Mutating a nanobody against a Geminicoccus BON domain-containing protein

The surface this nanobody covers is mostly helical. One stretch of the target offers arginine and serine side chains, while another presents small residues such as alanine and glycine and leads into a proline-containing loop. The target is a BON domain-containing protein from Geminicoccus, possibly just one domain of it.

Target sequence: MSDEDRIRDEIASRMARSLDADAPQVQIDVVGDQVTLAGTVVSAKLRAQAEAVATGTPGVKFVVNNLRVAQEGTTGATG

Starting nanobody: QVQLQESGGGLVQPGGSLRLSCAASGFIDSILFERWYRQAPGEEREFVAFINVFDGYTNYADSVKGRFTISRDNGKNTLYLQMNSLKPEDTAVYFCVANDEDGEESWGQGTQVTVSS

Structure prediction before any mutation:
């Protein structure tokens, strides 16, 4: 069982509690100490909460947040 | 932009206690999470503690677990670090860090904590 698997599982567990029904929409990819979040969430607040969960997980040094907000899709809200 | 101001540092004897404060101002409504870091002379900055503003989850470096407590007063927009059972190894400049919903990271200027005889 790798440290990456433990980090991913911990993030997934915490997201299920924090993001509620939208947790399955978030793909969590862990390589070493970097976490990449991808997928689509329904609000900017949920995108931000997902980043906070990943960042707060022991062993994570870097978070790349590639989540998109479904209602805001292609507007300049993402940088 | 979030502005952060640390206070509460100083000189304390080994075994003593100190409480650091970090007051946030500016665009504080979007603060997502906050952390304490520290840097001793000749060393890299070291993570100390984390708090998630929304759900209150906290996480600590192993070297401070059981001795330090991070907390936040949302009404005052102030982050705290309660440091108990201080050791000479805790001597460092302590920084508060805030990250907002837009991905911006803001650092305070730091407050010196010295644990010495």
């Amino acid at each position: 069982m790798s440290d990456e698997d433990r980090i991913r599982d911990e993030i997934a567990s915490r997201m299920a509690r924090s993001l509620d029904a939208d947790a399955p929409q978030v793909q969590i990819d862990v390589v070493g100490d970097q976490v990449t979040l991808a997928g689509t969430v329904v609000s900017a607040k949920l995108r931000a909460q997902a980043e906070a969960v990943a960042t707060g997980t022991p062993g994570v040094k870097f978070v790349v947040n590639n989540l998109r907000v479904a209602q805001e899709g292609t507007t300049g809200a993402t940088g | 932009q979030v502005q952060l101001q640390e206070s509460g540092g100083g000189l304390v004897q080994p075994g003593g206690s100190l409480r650091l404060s970090c007051a946030a101002s500016g665009f504080i409504d979007s603060i997502l999470f906050e952390r304490w870091y520290r840097q001793a002379p000749g060393e890299e900055r070291e993570f100390v503690a984390f708090i998630n503003v929304f759900d209150g989850y906290t996480n600590y470096a192993d070297s401070v677990k059981g001795r330090f407590t991070i907390s936040r007063d949302n009404g005052k927009n102030t982050l705290y670090l309660q440091m108990n059972s201080l050791k000479p190894e805790d001597t460092a400049v302590y920084f508060c860090v805030a990250n907002d919903e837009d991905g911006e990271e803001s650092w305070g200027q730091g407050t010196q904590v010295t644990v010495s005889s």

All structures and changes in binding described here come from computation, and none has been measured. Residues are numbered sequentially along each chain, without an antibody numbering scheme. Each mutant is built on the best design so far, called the reference, and replaces it only if predicted to bind better.

1. For p.Asn59Ile, the model expects binding to fall. In the binder's CDR2, Asn59 hydrogen-bonds to the backbone of target Gly56 and rests against Pro58. The mutant cannot be placed reliably on the target. Isoleucine's side chain cannot form hydrogen bonds, so losing that polar link is a plausible cause. Asn59 stays.

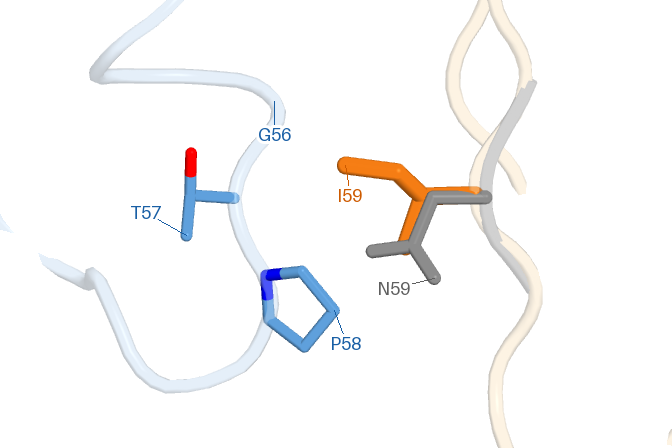
Binder p.Asn59Ile laid onto the reference pose near target Gly56 and Pro58, with the old side chain gray, the new one orange and target residues blue. The close-ups each come from a single predicted structure, whose polar contacts are dashed; the text goes by what most predictions agree on, which may be fewer bonds.

2. Following p.Asp55Thr, the binder is predicted to hold the target less tightly. Asp55, in CDR2, only grazes target Ser18, yet the mutant has no dependable pose. So faint a contact does not explain the result, though aspartate may help shape the loop. The mutation is dropped.

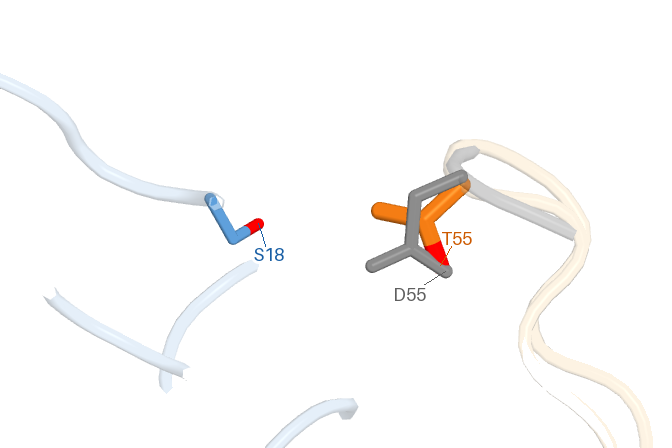
Binder p.Asp55Thr laid onto the reference pose beside target Ser18.

3. The mutation p.Asn52Ile makes predicted binding stronger. The binder's Asn52, in CDR2, just brushes target Ala52 and Val53, whereas isoleucine packs against both. A hydrocarbon side chain probably suits this nonpolar patch better than an amide does. Elsewhere, binder Phe54 reaches target Leu19, binder Asp55 hydrogen-bonds to Ser18, and binder Glu101 forms a salt bridge with Lys45. This mutant becomes the reference.

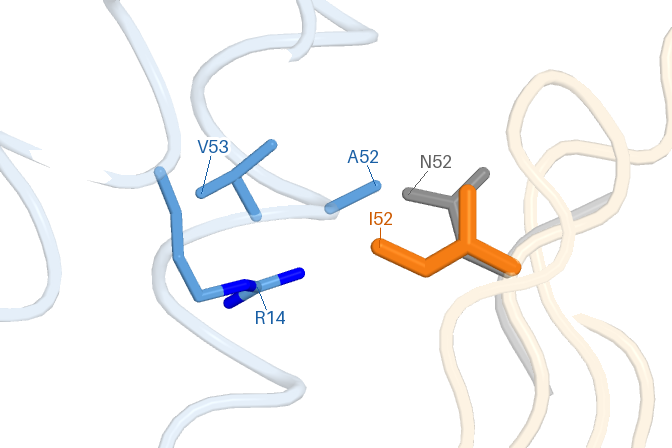
Binder p.Asn52Ile with target Arg14, Ala52 and Val53.

4. In the model, p.Tyr57Lys leaves affinity for the target much lower. The binder's Tyr57, in CDR2, lies against target Arg14, and with lysine no credible pose emerges. Placing a positive charge near the target's Arg14 and Arg17 may cause repulsion. The reference is unchanged.

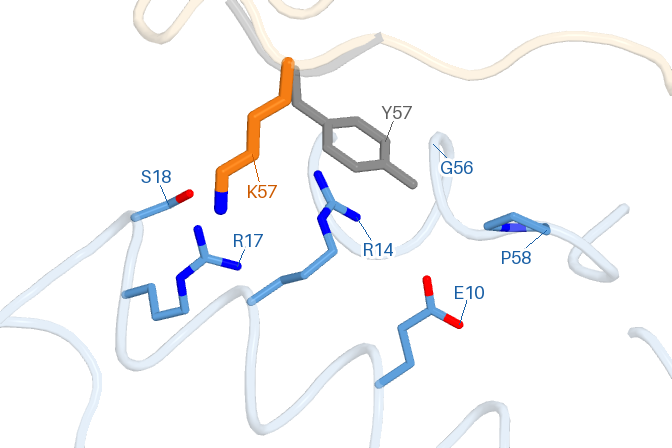
Binder p.Tyr57Lys laid onto the reference pose near target Arg14, Arg17 and Ser18.

5. Relative to the reference, p.Phe54Trp strengthens the predicted association. Phe54, in CDR2, contacts target Leu19 and Gln49. Tryptophan keeps Gln49, trades Leu19 for Ala52 and Val53, and hydrogen-bonds to both the backbone and side chain of Ser18. Its larger ring system and NH group apparently let it bridge nonpolar and polar surface. Binder Ile52 loses its contact with target Ala52, but Trp54 is carried forward.

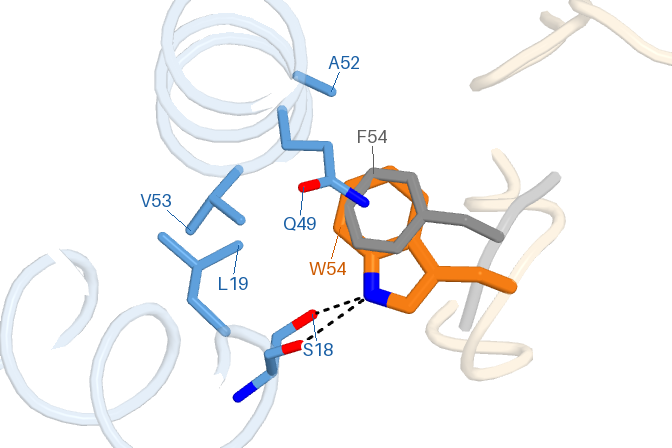
Binder p.Phe54Trp among target Ser18, Leu19, Gln49, Ala52 and Val53.

6. For p.Trp54Asp, the model expects binding to fall sharply. Tryptophan links target Ser18 to Gln49, Ala52 and Val53, and the mutant finds no convincing position. Aspartate is probably too short to span these residues, and its charge would be costly to bury against alanine and valine. Trp54 stays.

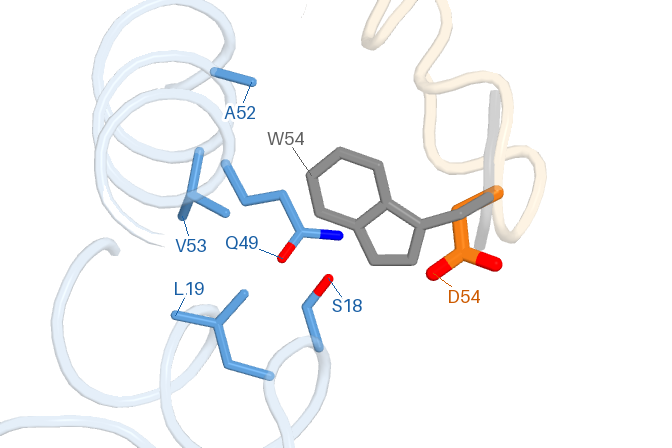
Binder p.Trp54Asp laid onto the reference pose near target Ser18, Gln49, Ala52 and Val53.

7. Following p.Phe33Leu, the binder is expected to bind far less tightly. Phe33, in CDR1, covers target Ala52 and Thr55, while the leucine mutant's placement is uncertain. Both side chains are hydrophobic, which suggests that the size or flat face of the ring matters here. Phe33 is retained.

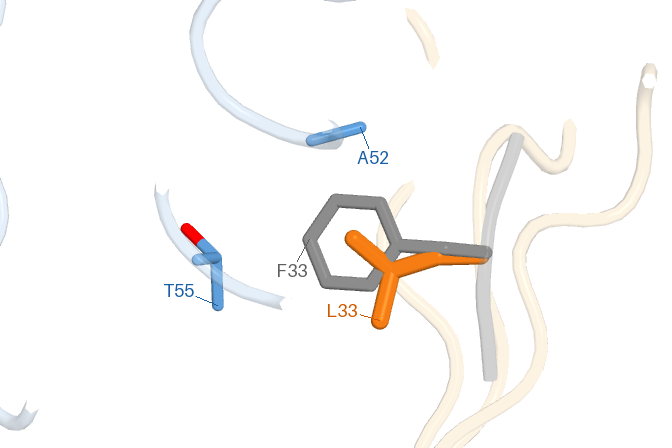
Binder p.Phe33Leu laid onto the reference pose beside target Ala52 and Thr55.

8. The mutation p.Leu32Glu makes computed binding much weaker. In the reference, Leu32 of CDR1 sits against target Ala48 and Gln49. Glutamate yields no trustworthy pose, even with the target's positive Lys45 nearby. The likely cost is putting a carboxylate where a nonpolar side chain fits. Leu32 remains.

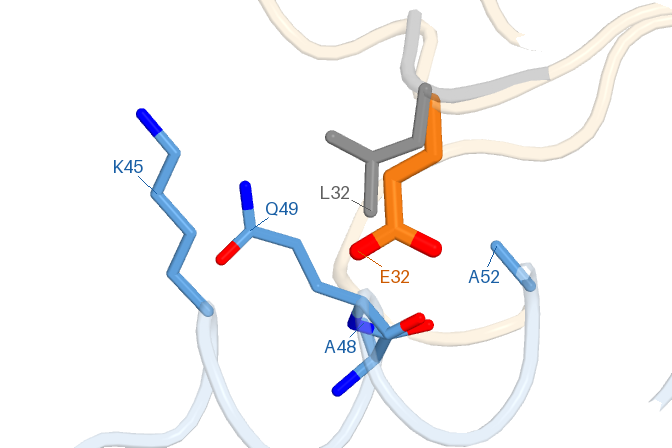
Binder p.Leu32Glu laid onto the reference pose near target Lys45, Ala48 and Gln49.

9. In the model, p.Asn59Ser leaves affinity higher. Like asparagine, serine hydrogen-bonds to the backbone of target Gly56 and packs against Pro58, so the contacts alone do not explain the gain. Taken with the isoleucine mutant, this suggests that the position favors a compact hydrogen-bonding side chain. Ser59 joins the reference.

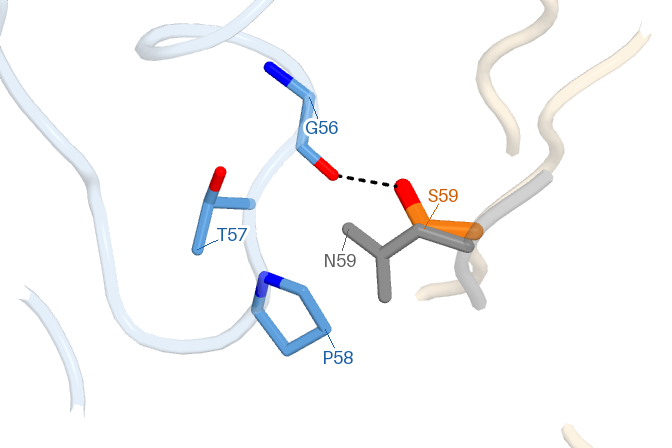
Binder p.Asn59Ser with target Gly56, Thr57 and Pro58.

10. Relative to the reference, p.Tyr57Ser/p.Thr58Ser strengthens the modelled association. In CDR2, position 57 exchanges packing on target Arg14 for a hydrogen bond to Ser18. Binder Thr58 has no consistent contact, but Ser58 hydrogen-bonds to Arg14 through its own backbone. Binder Asp55 now also packs against target Ser18, while Trp54 loses its bond to that serine's side chain. The tyrosine ring is evidently dispensable in this pairing, though neither mutation can be credited alone. Both are kept.

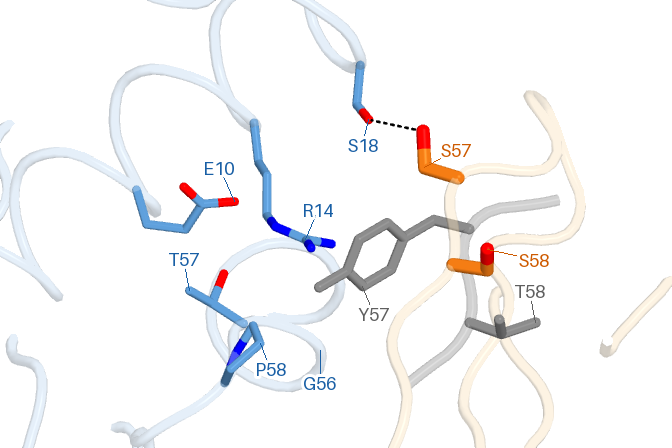
Binder p.Tyr57Ser/p.Thr58Ser near target Arg14, Ser18 and Gly56.

11. For p.Asp55Arg, the model expects binding to drop steeply. Binder Asp55 now both hydrogen-bonds to target Ser18 and lies against it, and the arginine mutant cannot be positioned with confidence. A long, positive side chain may fit poorly beside target Arg17. Since neutral threonine also lowers predicted binding, the short carboxylate itself seems useful. Asp55 stays.

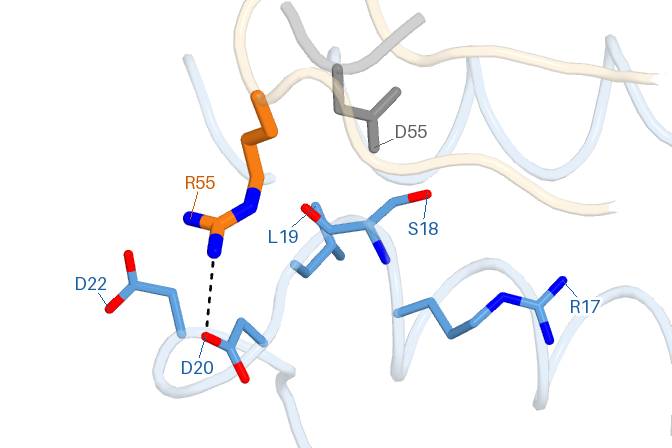
Binder p.Asp55Arg laid onto the reference pose near target Arg17, Ser18 and Asp20.

12. Following p.Glu101Asp, the binder is predicted to grip the target less tightly. Glu101, in CDR3, lies against target Lys45 in the reference. Aspartate loses that contact and only skims Ala48. The charge is the same, so the likely problem is reach: aspartate is one methylene shorter. Glu101 is retained.

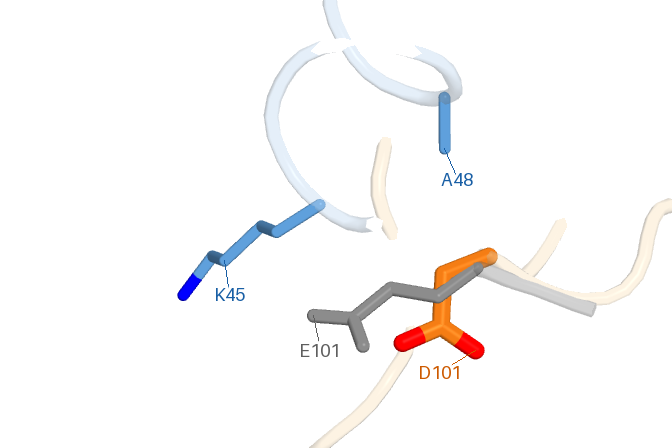
Binder p.Glu101Asp with target Lys45 and Ala48.

13. The mutation p.Trp54Asp, made this time with serines at binder positions 57 to 59, makes predicted binding much weaker. Trp54 hydrogen-bonds to the backbone of target Ser18 and packs against Ser18, Gln49, Ala52 and Val53. Again aspartate gives no reliable pose, so the neighboring serines apparently cannot compensate for losing the ring. The reference stands.

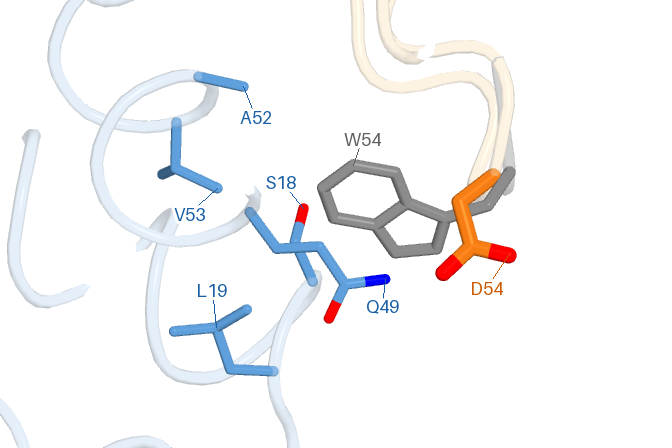
Binder p.Trp54Asp laid onto the reference pose among target Ser18, Leu19, Gln49, Ala52 and Val53.

14. In the model, p.Leu32Ile leaves affinity lower. Binder Leu32 touches target Ala48 and Gln49, whereas isoleucine keeps only Ala48. These isomers differ in where they branch, and leucine's more distant fork probably gives the better fit. Alongside the glutamate mutant, this suggests that both nonpolar character and shape count. Leu32 stays.

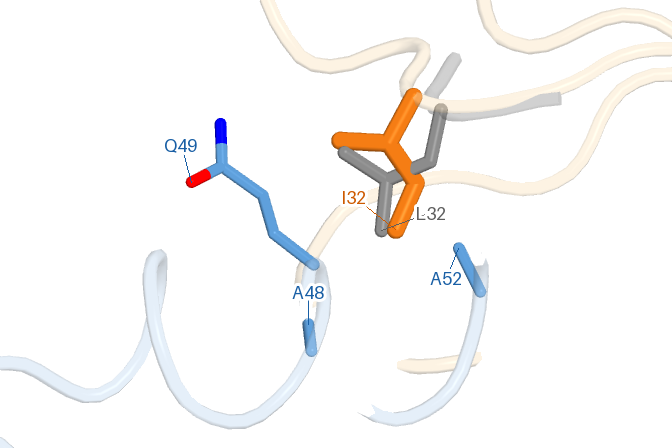
Binder p.Leu32Ile with target Ala48, Gln49 and Ala52.

15. Relative to the reference, p.Ser58Ile weakens the computed association. The backbone of binder Ser58 hydrogen-bonds to target Arg14, but Ile58 makes only a glancing contact with it. A bulky, branched side chain may shift the main chain out of bonding position, showing how even a backbone contact can depend on sequence. Ser58 is kept.

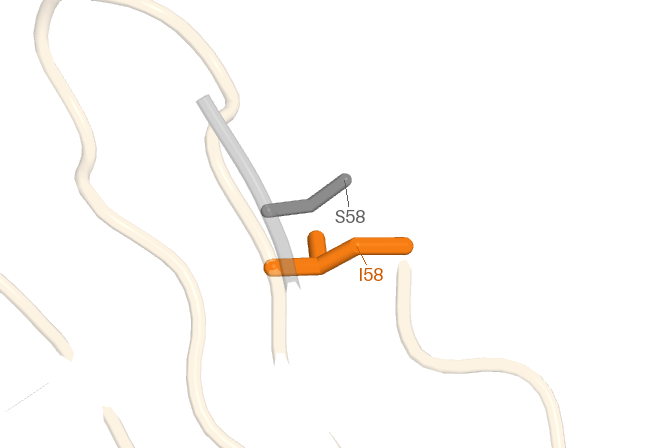
Close-up of p.Ser58Ile in the binder.

16. For p.Ile52Leu, the model expects binding to rise. The binder's Ile52 packs against target Val53, while Leu52 packs against target Ala52 instead. That exchange does not by itself explain the gain, though leucine may fit more comfortably alongside binder Trp54. This mutant becomes the reference.

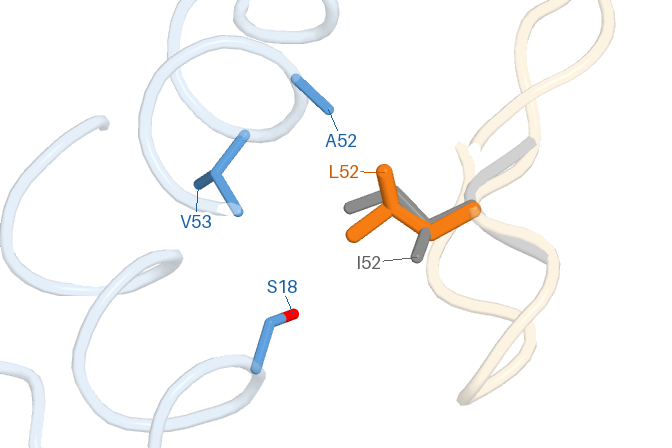
Binder p.Ile52Leu with target Ser18, Ala52 and Val53.

The best design overall is p.Asn52Leu/p.Phe54Trp/p.Tyr57Ser/p.Thr58Ser/p.Asn59Ser, with every change in CDR2. It is predicted to bind far better than the starting nanobody, and its interface is modelled with confidence.

Final nanobody: QVQLQESGGGLVQPGGSLRLSCAASGFIDSILFERWYRQAPGEEREFVAFILVWDGSSSYADSVKGRFTISRDNGKNTLYLQMNSLKPEDTAVYFCVANDEDGEESWGQGTQVTVSS

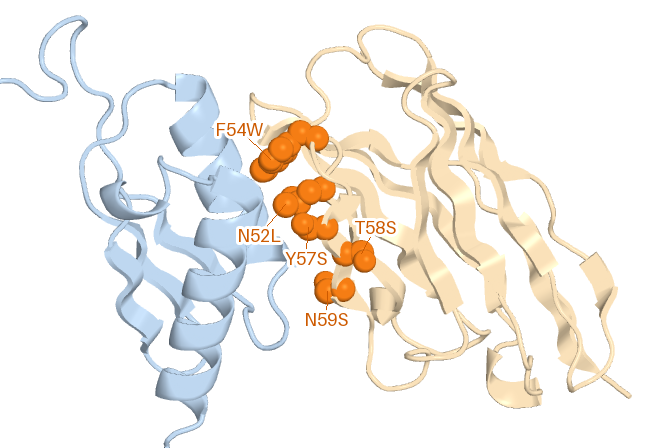
The whole final complex, with the target pale blue, the binder pale orange and side chains that differ from the start as orange spheres.

The predictions favor a binder that covers the target's helix from Ala48 to Gly56 with well-fitted nonpolar side chains. Binder Leu32 meets Ala48 and Gln49, Phe33 covers Ala52 and Thr55, and Leu52 adds packing on Ala52. Binder Phe50, never mutated here, lies over Thr55 and Gly56. At binder position 54, tryptophan fares best, spanning target Gln49, Ala52 and Val53 while hydrogen-bonding to the backbone of Ser18.

Around this core, the predictions favor short polar residues. In the final model, binder Asp55 hydrogen-bonds to target Ser18, Ser57 to Arg17 and Ser18, the Ser58 backbone to Arg14, and Ser59 to the backbone of Gly56. Binder position 101 favors the reach of glutamate, which forms a salt bridge with target Lys45.

The changes to avoid, by these predictions, are acidic residues at binder positions 32 and 54, positive ones at 55 and 57, and isoleucine at 58 or 59. Modest substitutions also need care: leucine for Phe33, isoleucine for Leu32, threonine for Asp55 and aspartate for Glu101 all lower predicted binding.